Student: The target is N-acetylmuramoyl-L-alanine amidase from Thermoactinomycetaceae.

Target sequence: MERRICIDPGHGGADTGVIAFGLEEKEICLDIACRVREYLSMQGVEGRLTRSEDVALTWLERARRAEEFEAEVMISLHLSGSSDHQDSGFESYIGGCAGLTERSLQSWLHNHIAAFFRPFGIWDRGKKYDSTGAFPLLDEAVCPVIQLQLFFLTHPEEKRWCRHRPFREALAYAIAEGAIALLQQKSVK

Starting minibinder: MKEEMLEFLREALRSQAQILRAKSPDRETIVASVRSVARFYRPFLKLFGITDDEIEEVTEEVLEEFL

Computed backbone of the complex, before any changes:
């Protein structure tokens, strides 16, 4: 049976996400998502994007597409932004109602990606829960959802990686590698 | 793409060495950590035809720069 992962590039269309330094979150997330799908395919895992174009999607549409695909997990890709341009680092979120399964999956994926970032000085802000319900997708999707806040687009040093093609390729590979390992942890019987 | 990925490796290893040197002058810790980073990226680099010898060469060049 073919293993299925949904990759959710954040924002899209009129919803740009964070804008800083002439960069738009929606475009960076889509680029990385496409590369993750490519690397998943090389490993025999079917990846499907919630969007493959510059279009806006509601959280309900993202959840529905993952369900139609019968995804085992959704990985939602975002960048962080802050009015304090010194805010930096990598973090991830799962839903406020998350159980042991979601927490285990988050730990596997988060720790692998944190290791990717460590040599670049992109520090680990930690694994977090959406206790306020700010991101309904995280609790309402049928499959587990892990949202990655990869680094701060508003941080002058971290934003440089957005234009660094080898970094984007390596990051996408690390995300795909972590997702494949995560599926192996879900293996039953 | 091979040359770009070798340069990516150099950047990652130099950054790791620099970060650690700022916090700890322990030579053995720097060496082990830099090599661990190279090992982490190895599967990715191999996709671009980079050999183990080339990875080792870059790793030793960076270590020589910092030690």
């Amino acid at each position: 049976m073919e293993r299925r992962i949904c990759i959710d590039p954040g924002h899209g269309g009129a919803d740009t996400g964070v804008i800083a330094f002439g960069l738009e979150e929606k475009e960076i997330c889509l680029d990385i998502a496409c590369r993750v799908r490519e690397y998943l395919s090389m490993q025999g895992v079917e990846g499907r994007l919630t969007r493959s174009e510059d279009v806006a999607l509601t959280w309900l549409e993202r959840a529905r597409r993952a369900e139609e695909f019968e995804a085992e997990v959704m990985i939602s890709l975002h960048l962080s932004g802050s009015s304090d341009h010194q805010d930096s680092g990598f973090e991830s979120y799962i839903g406020g109602c998350a159980g042991l399964t979601e927490r285990s999956l988050q730990s596997w994926l988060h720790n692998h990606i944190a290791a990717f970032f460590r040599p670049f000085g992109i520090w680990d802000r930690g694994k977090k829960y959406d206790s306020t319900g700010a991101f309904p997708l995280l609790d309402e999707a049928v499959c587990p959802v892990i949202q990655l806040q990869l680094f701060f687009l508003t941080h002058p040093e971290e934003k440089r990686w957005c234009r660094h093609r080898p970094f984007r390729e390596a990051l996408a590979y690390a995300i795909a590698e972590g997702a494949i390992a995560l599926l192996q942890q879900k293996s039953v019987k | 793409m091979k040359e770009e990925m070798l340069e990516f490796l150099r950047e990652a290893l130099r950054s790791q060495a620099q970060i650690l040197r700022a916090k700890s002058p322990d030579r053995e810790t720097i060496v082990a950590s830099v090599r661990s980073v190279a090992r982490f990226y190895r599967p990715f680099l191999k996709l671009f035809g980079i050999t183990d010898d080339e990875i080792e060469e870059v790793t030793e060049e960076v270590l020589e720069e910092f030690l």

Tutor: Every structure and outcome here is a computed prediction, untested by experiment.

Student: What do Phe8Leu and Pro43Val do to the starting binder?

Tutor: They are predicted to be strongly deleterious. In the binder's first helix, Phe8 rests against target Phe120, Pro166, Phe167 and Ala170, and the smaller leucine loses Ala170. In the second helix, valine only grazes target Tyr173, where proline fits closely. Binder Glu11 and Gln16 also lose contacts. Looser packing at either site may be responsible, and the starting design remains the parent.

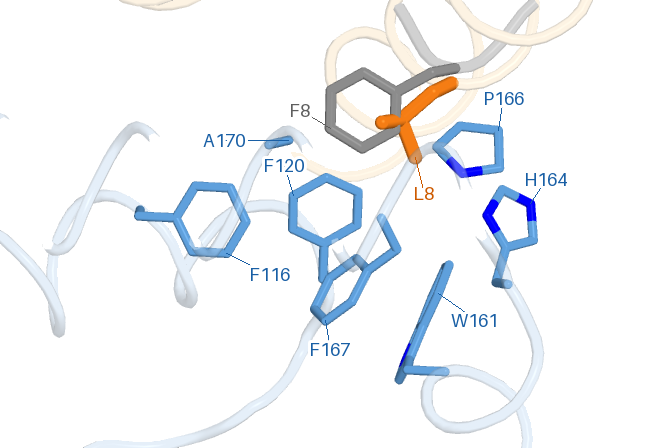
Phe8Leu is shown with the old side chain gray, the new one orange and target residues, including Phe120, Pro166, Phe167 and Ala170, blue. In every panel, a dashed line is a polar contact in that particular model; the text goes by what most predictions agree on, which may be fewer bonds.

Student: What about Met5Thr, Ala12Asn and Ser15Ala?

Tutor: This mutant is predicted to be strongly deleterious, and it cannot be placed reliably on the target. In the parent, Met5 lies against target Pro166 and Glu169, Ala12 meets target Phe120, and Ser15 hydrogen-bonds to the backbone of target Pro119. Alanine lacks the hydroxyl for that bond, but the polar swaps could matter as much.

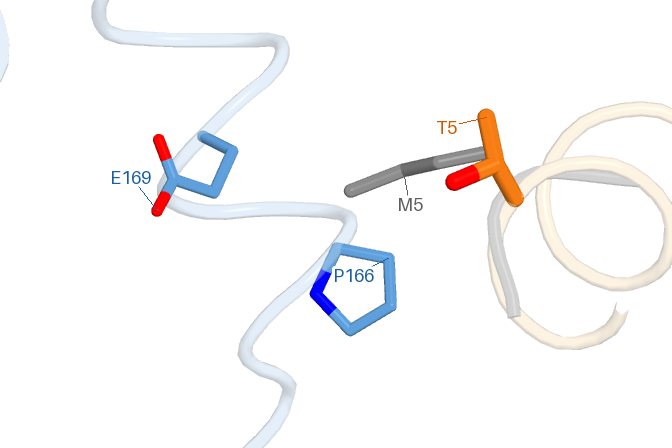
Met5Thr is overlaid on the parent's pose beside target Pro166 and Glu169.

Student: And Gln16Glu with Pro43Asn?

Tutor: The pair is predicted to be deleterious. Binder position 16 trades packing against target Pro119 for a salt bridge to target Arg118, while Asn43 keeps the contact with target Tyr173. Binder Ile19 and Tyr41 even gain contacts, so the interface offers no clear explanation.

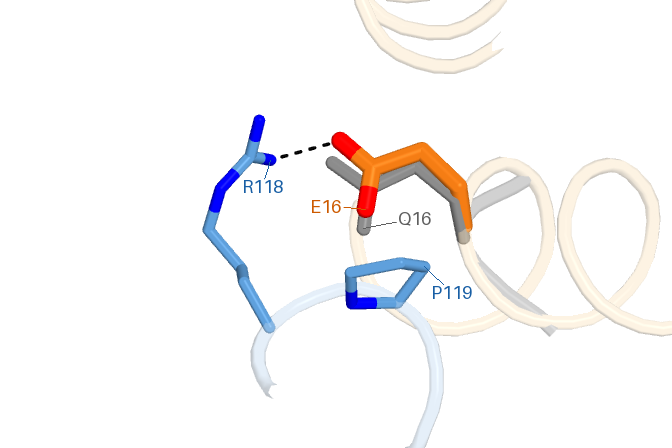
Gln16Glu appears with target Arg118 and Pro119.

Student: How do Ile19Val and Phe40Gly fare?

Tutor: They are predicted to be deleterious. Either residue at binder position 19 merely brushes the target from Arg118 to Gly121. Phe40, however, covers target His112, Ala115 and Phe116, and glycine keeps none of that. Binder Tyr41 also loses its hydrogen bond to the backbone of target Phe116. Replacing a ring with a poor helix former seems the likelier cause.

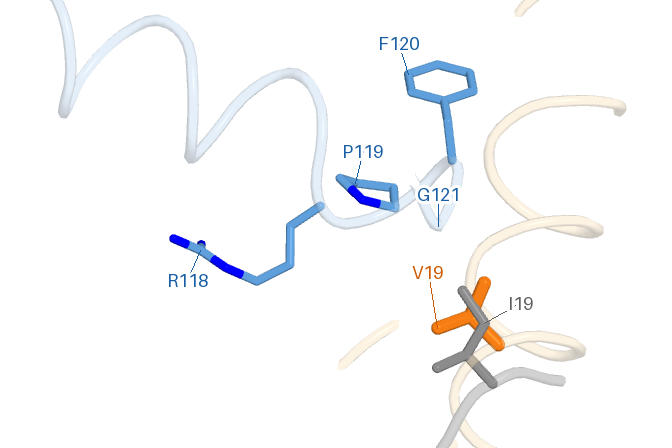
Ile19Val is shown near target Arg118, Pro119, Phe120 and Gly121.

Student: What happens with Met1Gln and Met5Ser?

Tutor: The prediction is deleterious. At the binder's N-terminus, Met1 leans on target Arg165, which glutamine hardly reaches. Short, polar Ser5 gives up target Pro166 and Glu169. Binder Leu47 gains target Met42, apparently without making up the difference.

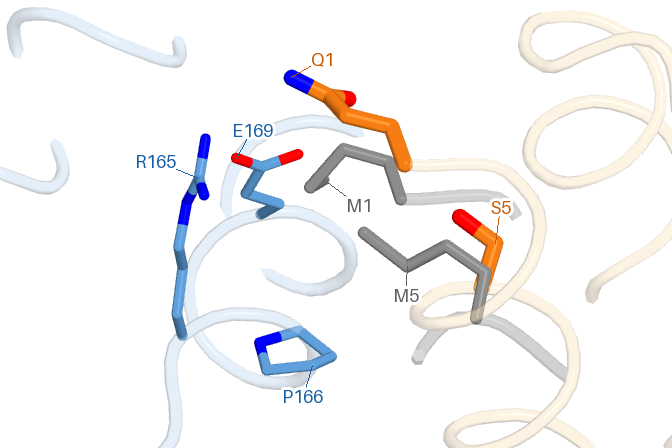
Met5Ser and Met1Gln appear with target Arg165, Pro166 and Glu169.

Student: And Glu4Arg, Glu11Asp and Tyr41Met together?

Tutor: They are predicted to be strongly deleterious, with no trustworthy arrangement of the complex. The parent's Glu4 only skims target Arg165 and Pro166, but Glu11 hydrogen-bonds to target His164, and Tyr41 to target Phe116. Aspartate has less reach and methionine has no hydroxyl, so both bonds may be at risk.

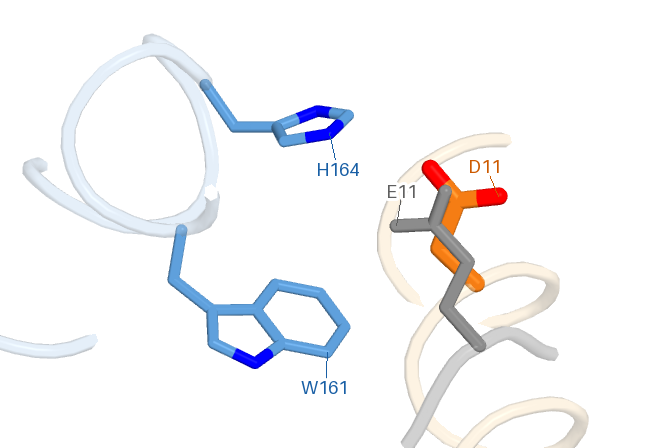
Glu11Asp is shown with target Trp161 and His164.

Student: What about Met1Phe, Val37Ala and Leu47Phe?

Tutor: This combination is predicted to be strongly deleterious. Phe1 keeps target Arg165 and adds Glu169, while Phe47, in the second helix, keeps target Tyr39 and Tyr173 and adds Met42. Ala37 largely loses valine's contact with target Pro119. These changes do not explain so large a drop, but they show that extra contacts need not improve a design.

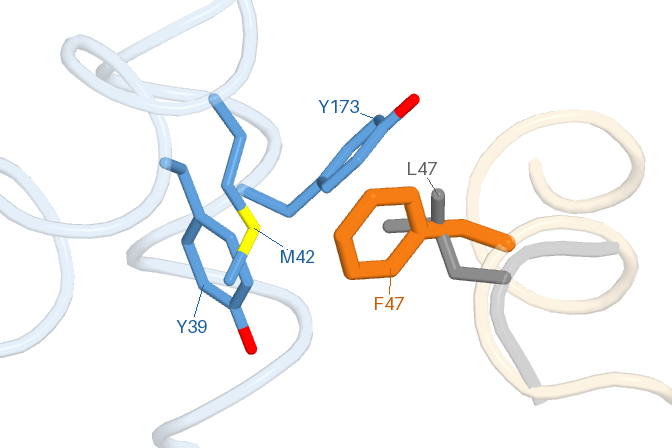
Leu47Phe appears with target Tyr39, Met42 and Tyr173.

Student: How does Ser15Thr with Phe44Leu compare with the parent?

Tutor: It is predicted to be strongly deleterious. Threonine touches target Pro119 but, despite its hydroxyl, does not reproduce serine's hydrogen bond. In the second helix, Leu44 retains target Ala170 and Tyr173 while exchanging Glu169 for Tyr39, and binder Phe40 shifts its contacts too. The missing bond, the rearranged packing or both could account for it.

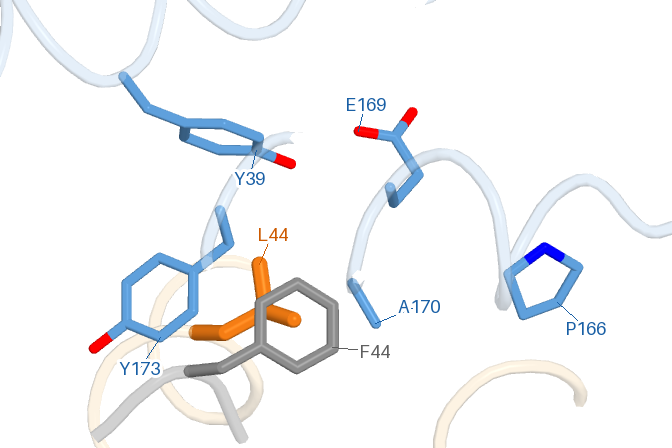
Phe44Leu is shown among target Tyr39, Glu169, Ala170 and Tyr173.

Student: What do Phe8Leu, Ala12Gln and Phe40Ile give?

Tutor: A mutant predicted to be strongly deleterious, which also sits differently on the target. Leu8 moves from the patch around target Phe167 to Phe116 and Pro119. Gln12 leaves target Phe120, and Ile40 moves from around target Phe116 to Tyr39 and Tyr173. Removing two rings while enlarging a small interface residue plausibly spoils the original fit.

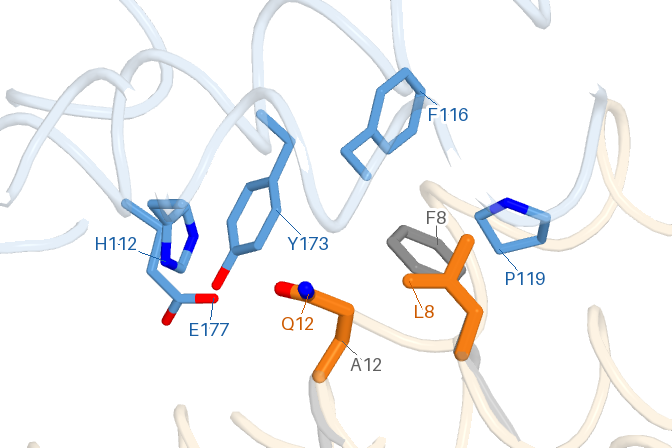
Phe8Leu and Ala12Gln appear near target His112, Phe116, Pro119 and Tyr173, with the parent overlaid on the mutant's pose.

Student: And Ser15Val with Phe48Met?

Tutor: These swaps are predicted to be strongly deleterious. Val15 contacts target Pro119 and Phe120, but its side chain cannot hydrogen-bond. Met48 settles against target Tyr39, which Phe48 only grazes. The added packing may be a poor substitute for serine's bond, though neither swap is isolated.

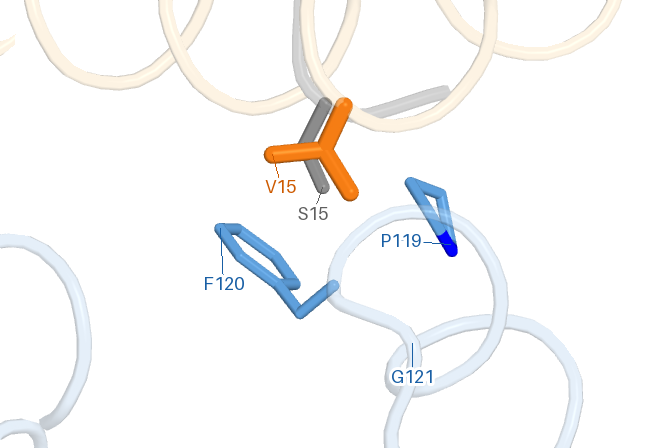
Ser15Val is shown with target Pro119, Phe120 and Gly121.

Student: What about Met5Arg and Ser15Glu?

Tutor: The predicted effect is strongly deleterious. Arg5 forms a salt bridge with target Glu169, and Glu15 another with target Arg160. These replace methionine's packing and serine's hydrogen bond, and binder Met1 loses target Arg165. Charged groups are costly to strip of water, so the bridges may not repay what they displace.

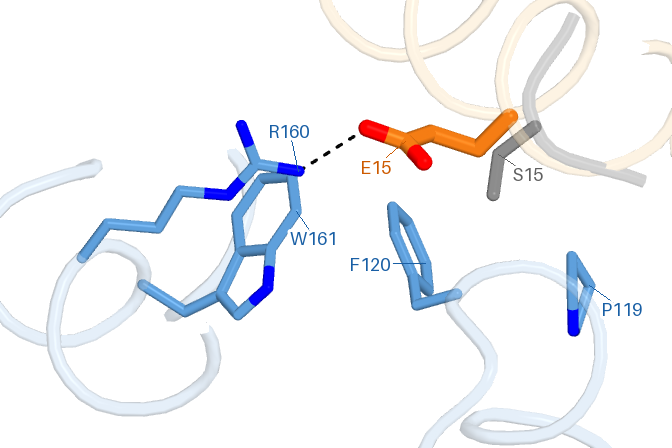
Ser15Glu appears with target Pro119, Phe120, Arg160 and Trp161.

Student: How about Ala12Val, Gln16Glu and Tyr41Asn?

Tutor: This mutant is predicted to be neutral, so the starting design is still the parent. Val12 keeps target Phe120 and adds Pro119. Glu16 bridges to target Arg118, this time keeping Pro119 as well. Asn41 loses the hydrogen bond and most of the contact with target Phe116. Gains may offset losses, and binder Tyr41 is evidently replaceable in this company.

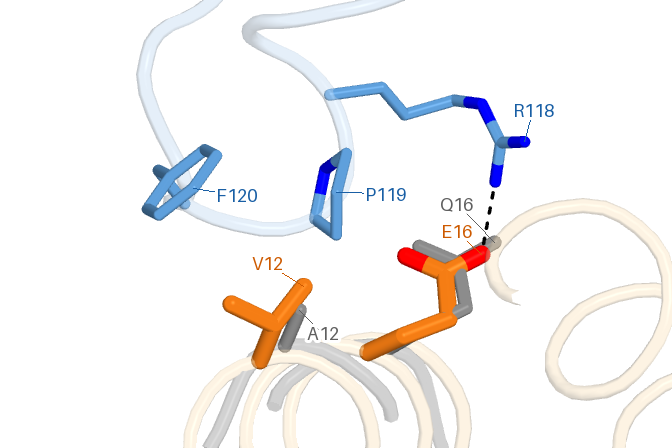
Gln16Glu and Ala12Val are shown with target Arg118, Pro119 and Phe120.

Student: What comes of Phe8Lys, Tyr41Trp and Leu47Gly?

Tutor: They are predicted to be strongly deleterious, and the binder's placement becomes uncertain. Judging from the parent, Lys8 would bring charge to the nonpolar patch around target Phe120, Trp41 would add bulk beside target Phe116, and Gly47 would have no side chain for target Tyr39 and Tyr173. Any of these could contribute.

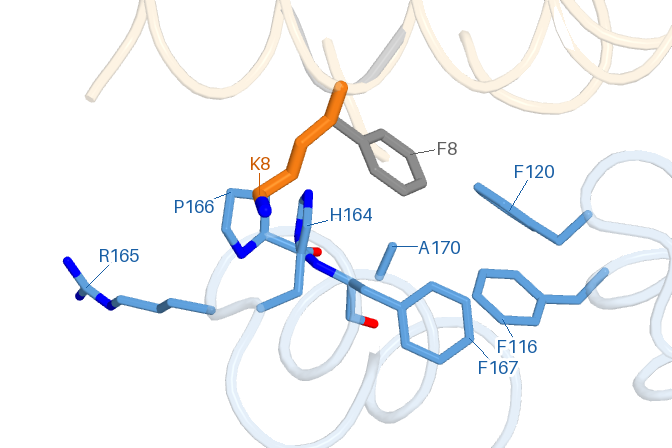
Phe8Lys is overlaid on the parent's pose near target Phe120, Pro166, Phe167 and Ala170.

Student: And Phe8Met with Leu47Ile?

Tutor: That pair is also predicted to be strongly deleterious. No dependable complex emerges, so the new contacts are unknown. Both swaps preserve hydrophobicity, which suggests that shape matters too: a flat ring against target Phe120 and Phe167, leucine's branching against target Tyr39 and Tyr173, or both.

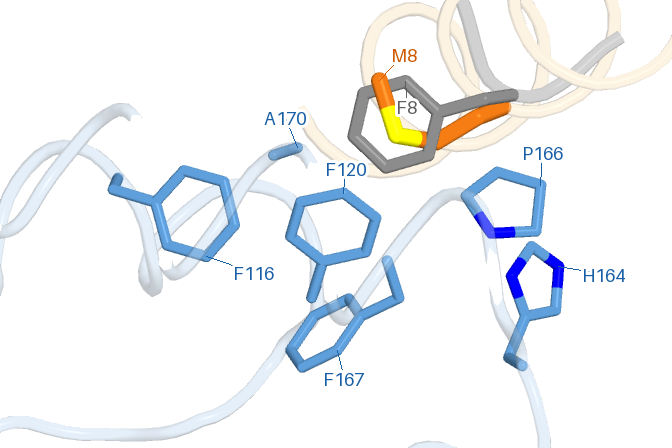
Phe8Met appears near target Phe120, Pro166, Phe167 and Ala170.

Student: What do Met1Arg and Val37Ala do?

Tutor: They are predicted to be beneficial, and this mutant becomes the parent. Arg1 exchanges methionine's contact with target Arg165 for a salt bridge to target Glu169, while Ala37 retains only a light touch on target Pro119. The bridge is a plausible source of the gain, since it leaves binder Met5 in place, unlike the bridge from Arg5. Still, neither swap appears alone.

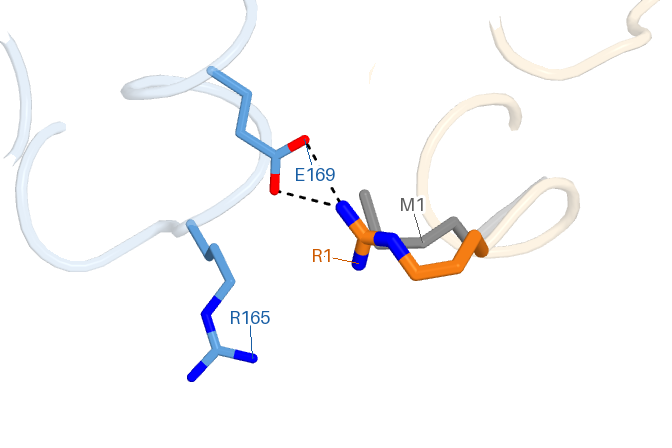
Met1Arg is shown with target Arg165 and Glu169.

Student: On that parent, what about Phe8Tyr and Tyr41Val?

Tutor: The mutant is predicted to be strongly deleterious, with no clear position on the target. The parent's Phe8 nestles among target Phe120, His164, Pro166, Phe167 and Ala170, where an added hydroxyl may fit poorly. Valine lacks the ring and hydroxyl with which Tyr41 engages target Phe116, Pro119 and Phe120. Since the neutral mutant also lacks Tyr41, suspicion leans toward position 8.

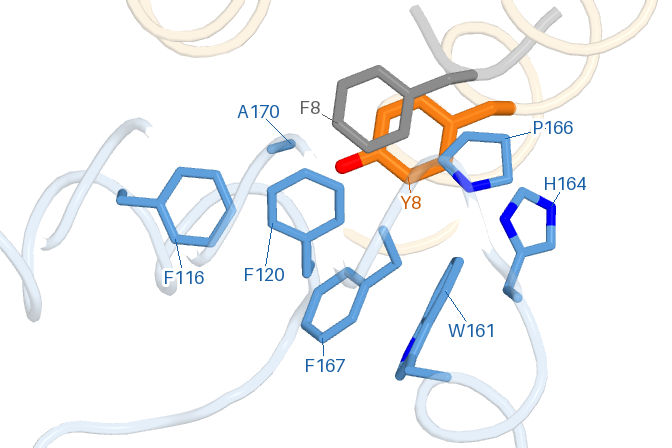
Phe8Tyr appears among target Phe120, His164, Pro166, Phe167 and Ala170.

Student: And Gln16Tyr, Val31Glu and Glu64Arg?

Tutor: These are predicted to be beneficial, and all are kept. Tyr16 preserves the parent's packing and backbone-to-backbone hydrogen bond with target Pro119, and also lies against target Arg118. An aromatic ring suits the surfaces of both proline and arginine. Binder positions 31 and 64, in the second and third helices, make no lasting target contact before or after. Tyrosine thus offers the most direct explanation, though the others could act through the binder's fold or charge.

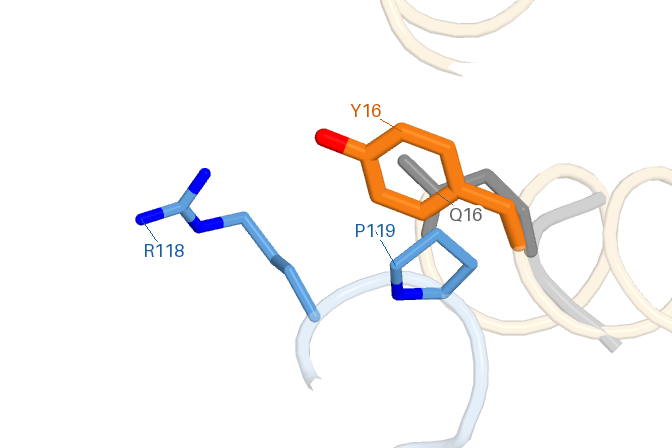
Gln16Tyr is shown with target Arg118 and Pro119.

Student: Which design is best overall?

Tutor: The one carrying Met1Arg, Gln16Tyr, Val31Glu, Val37Ala and Glu64Arg. Together they are predicted to be strongly beneficial relative to the start, and the interface is modelled with confidence.

Final sequence: RKEEMLEFLREALRSYAQILRAKSPDRETIEASVRSAARFYRPFLKLFGITDDEIEEVTEEVLREFL

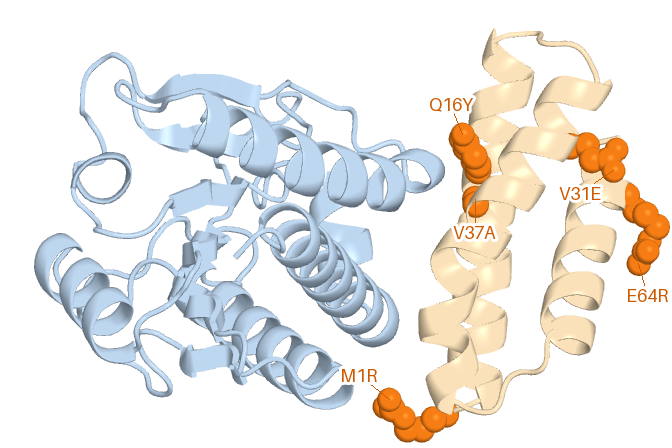
The whole final complex has the target in pale blue and the binder in pale orange, with side chains that differ from the start as orange spheres.

Student: So what does this target want from a binder?

Tutor: The predictions favor two helices with closely fitting nonpolar faces, though every mutant combines swaps, so each preference is an inference. On the first helix, they favor Phe8 against target Phe120, Pro166, Phe167 and Ala170, Met5 across target Pro166 and Glu169, and Ser15 bonded to the backbone of target Pro119. Position 12 suits a small nonpolar residue beside target Phe120.

On the second helix, they favor rings at 40 and 41 around target Phe116, with some latitude at 41, and Pro43, Phe44 and Leu47 around target Tyr173. At the edges, they favor Arg1 paired with target Glu169 and Tyr16 against target Arg118 and Pro119.

They disfavor replacing binder Phe8 or Ser15, even conservatively, putting polar residues at 5 or 12, and cutting interface side chains down to glycine. New salt bridges and extra packing look most promising when those central contacts stay intact.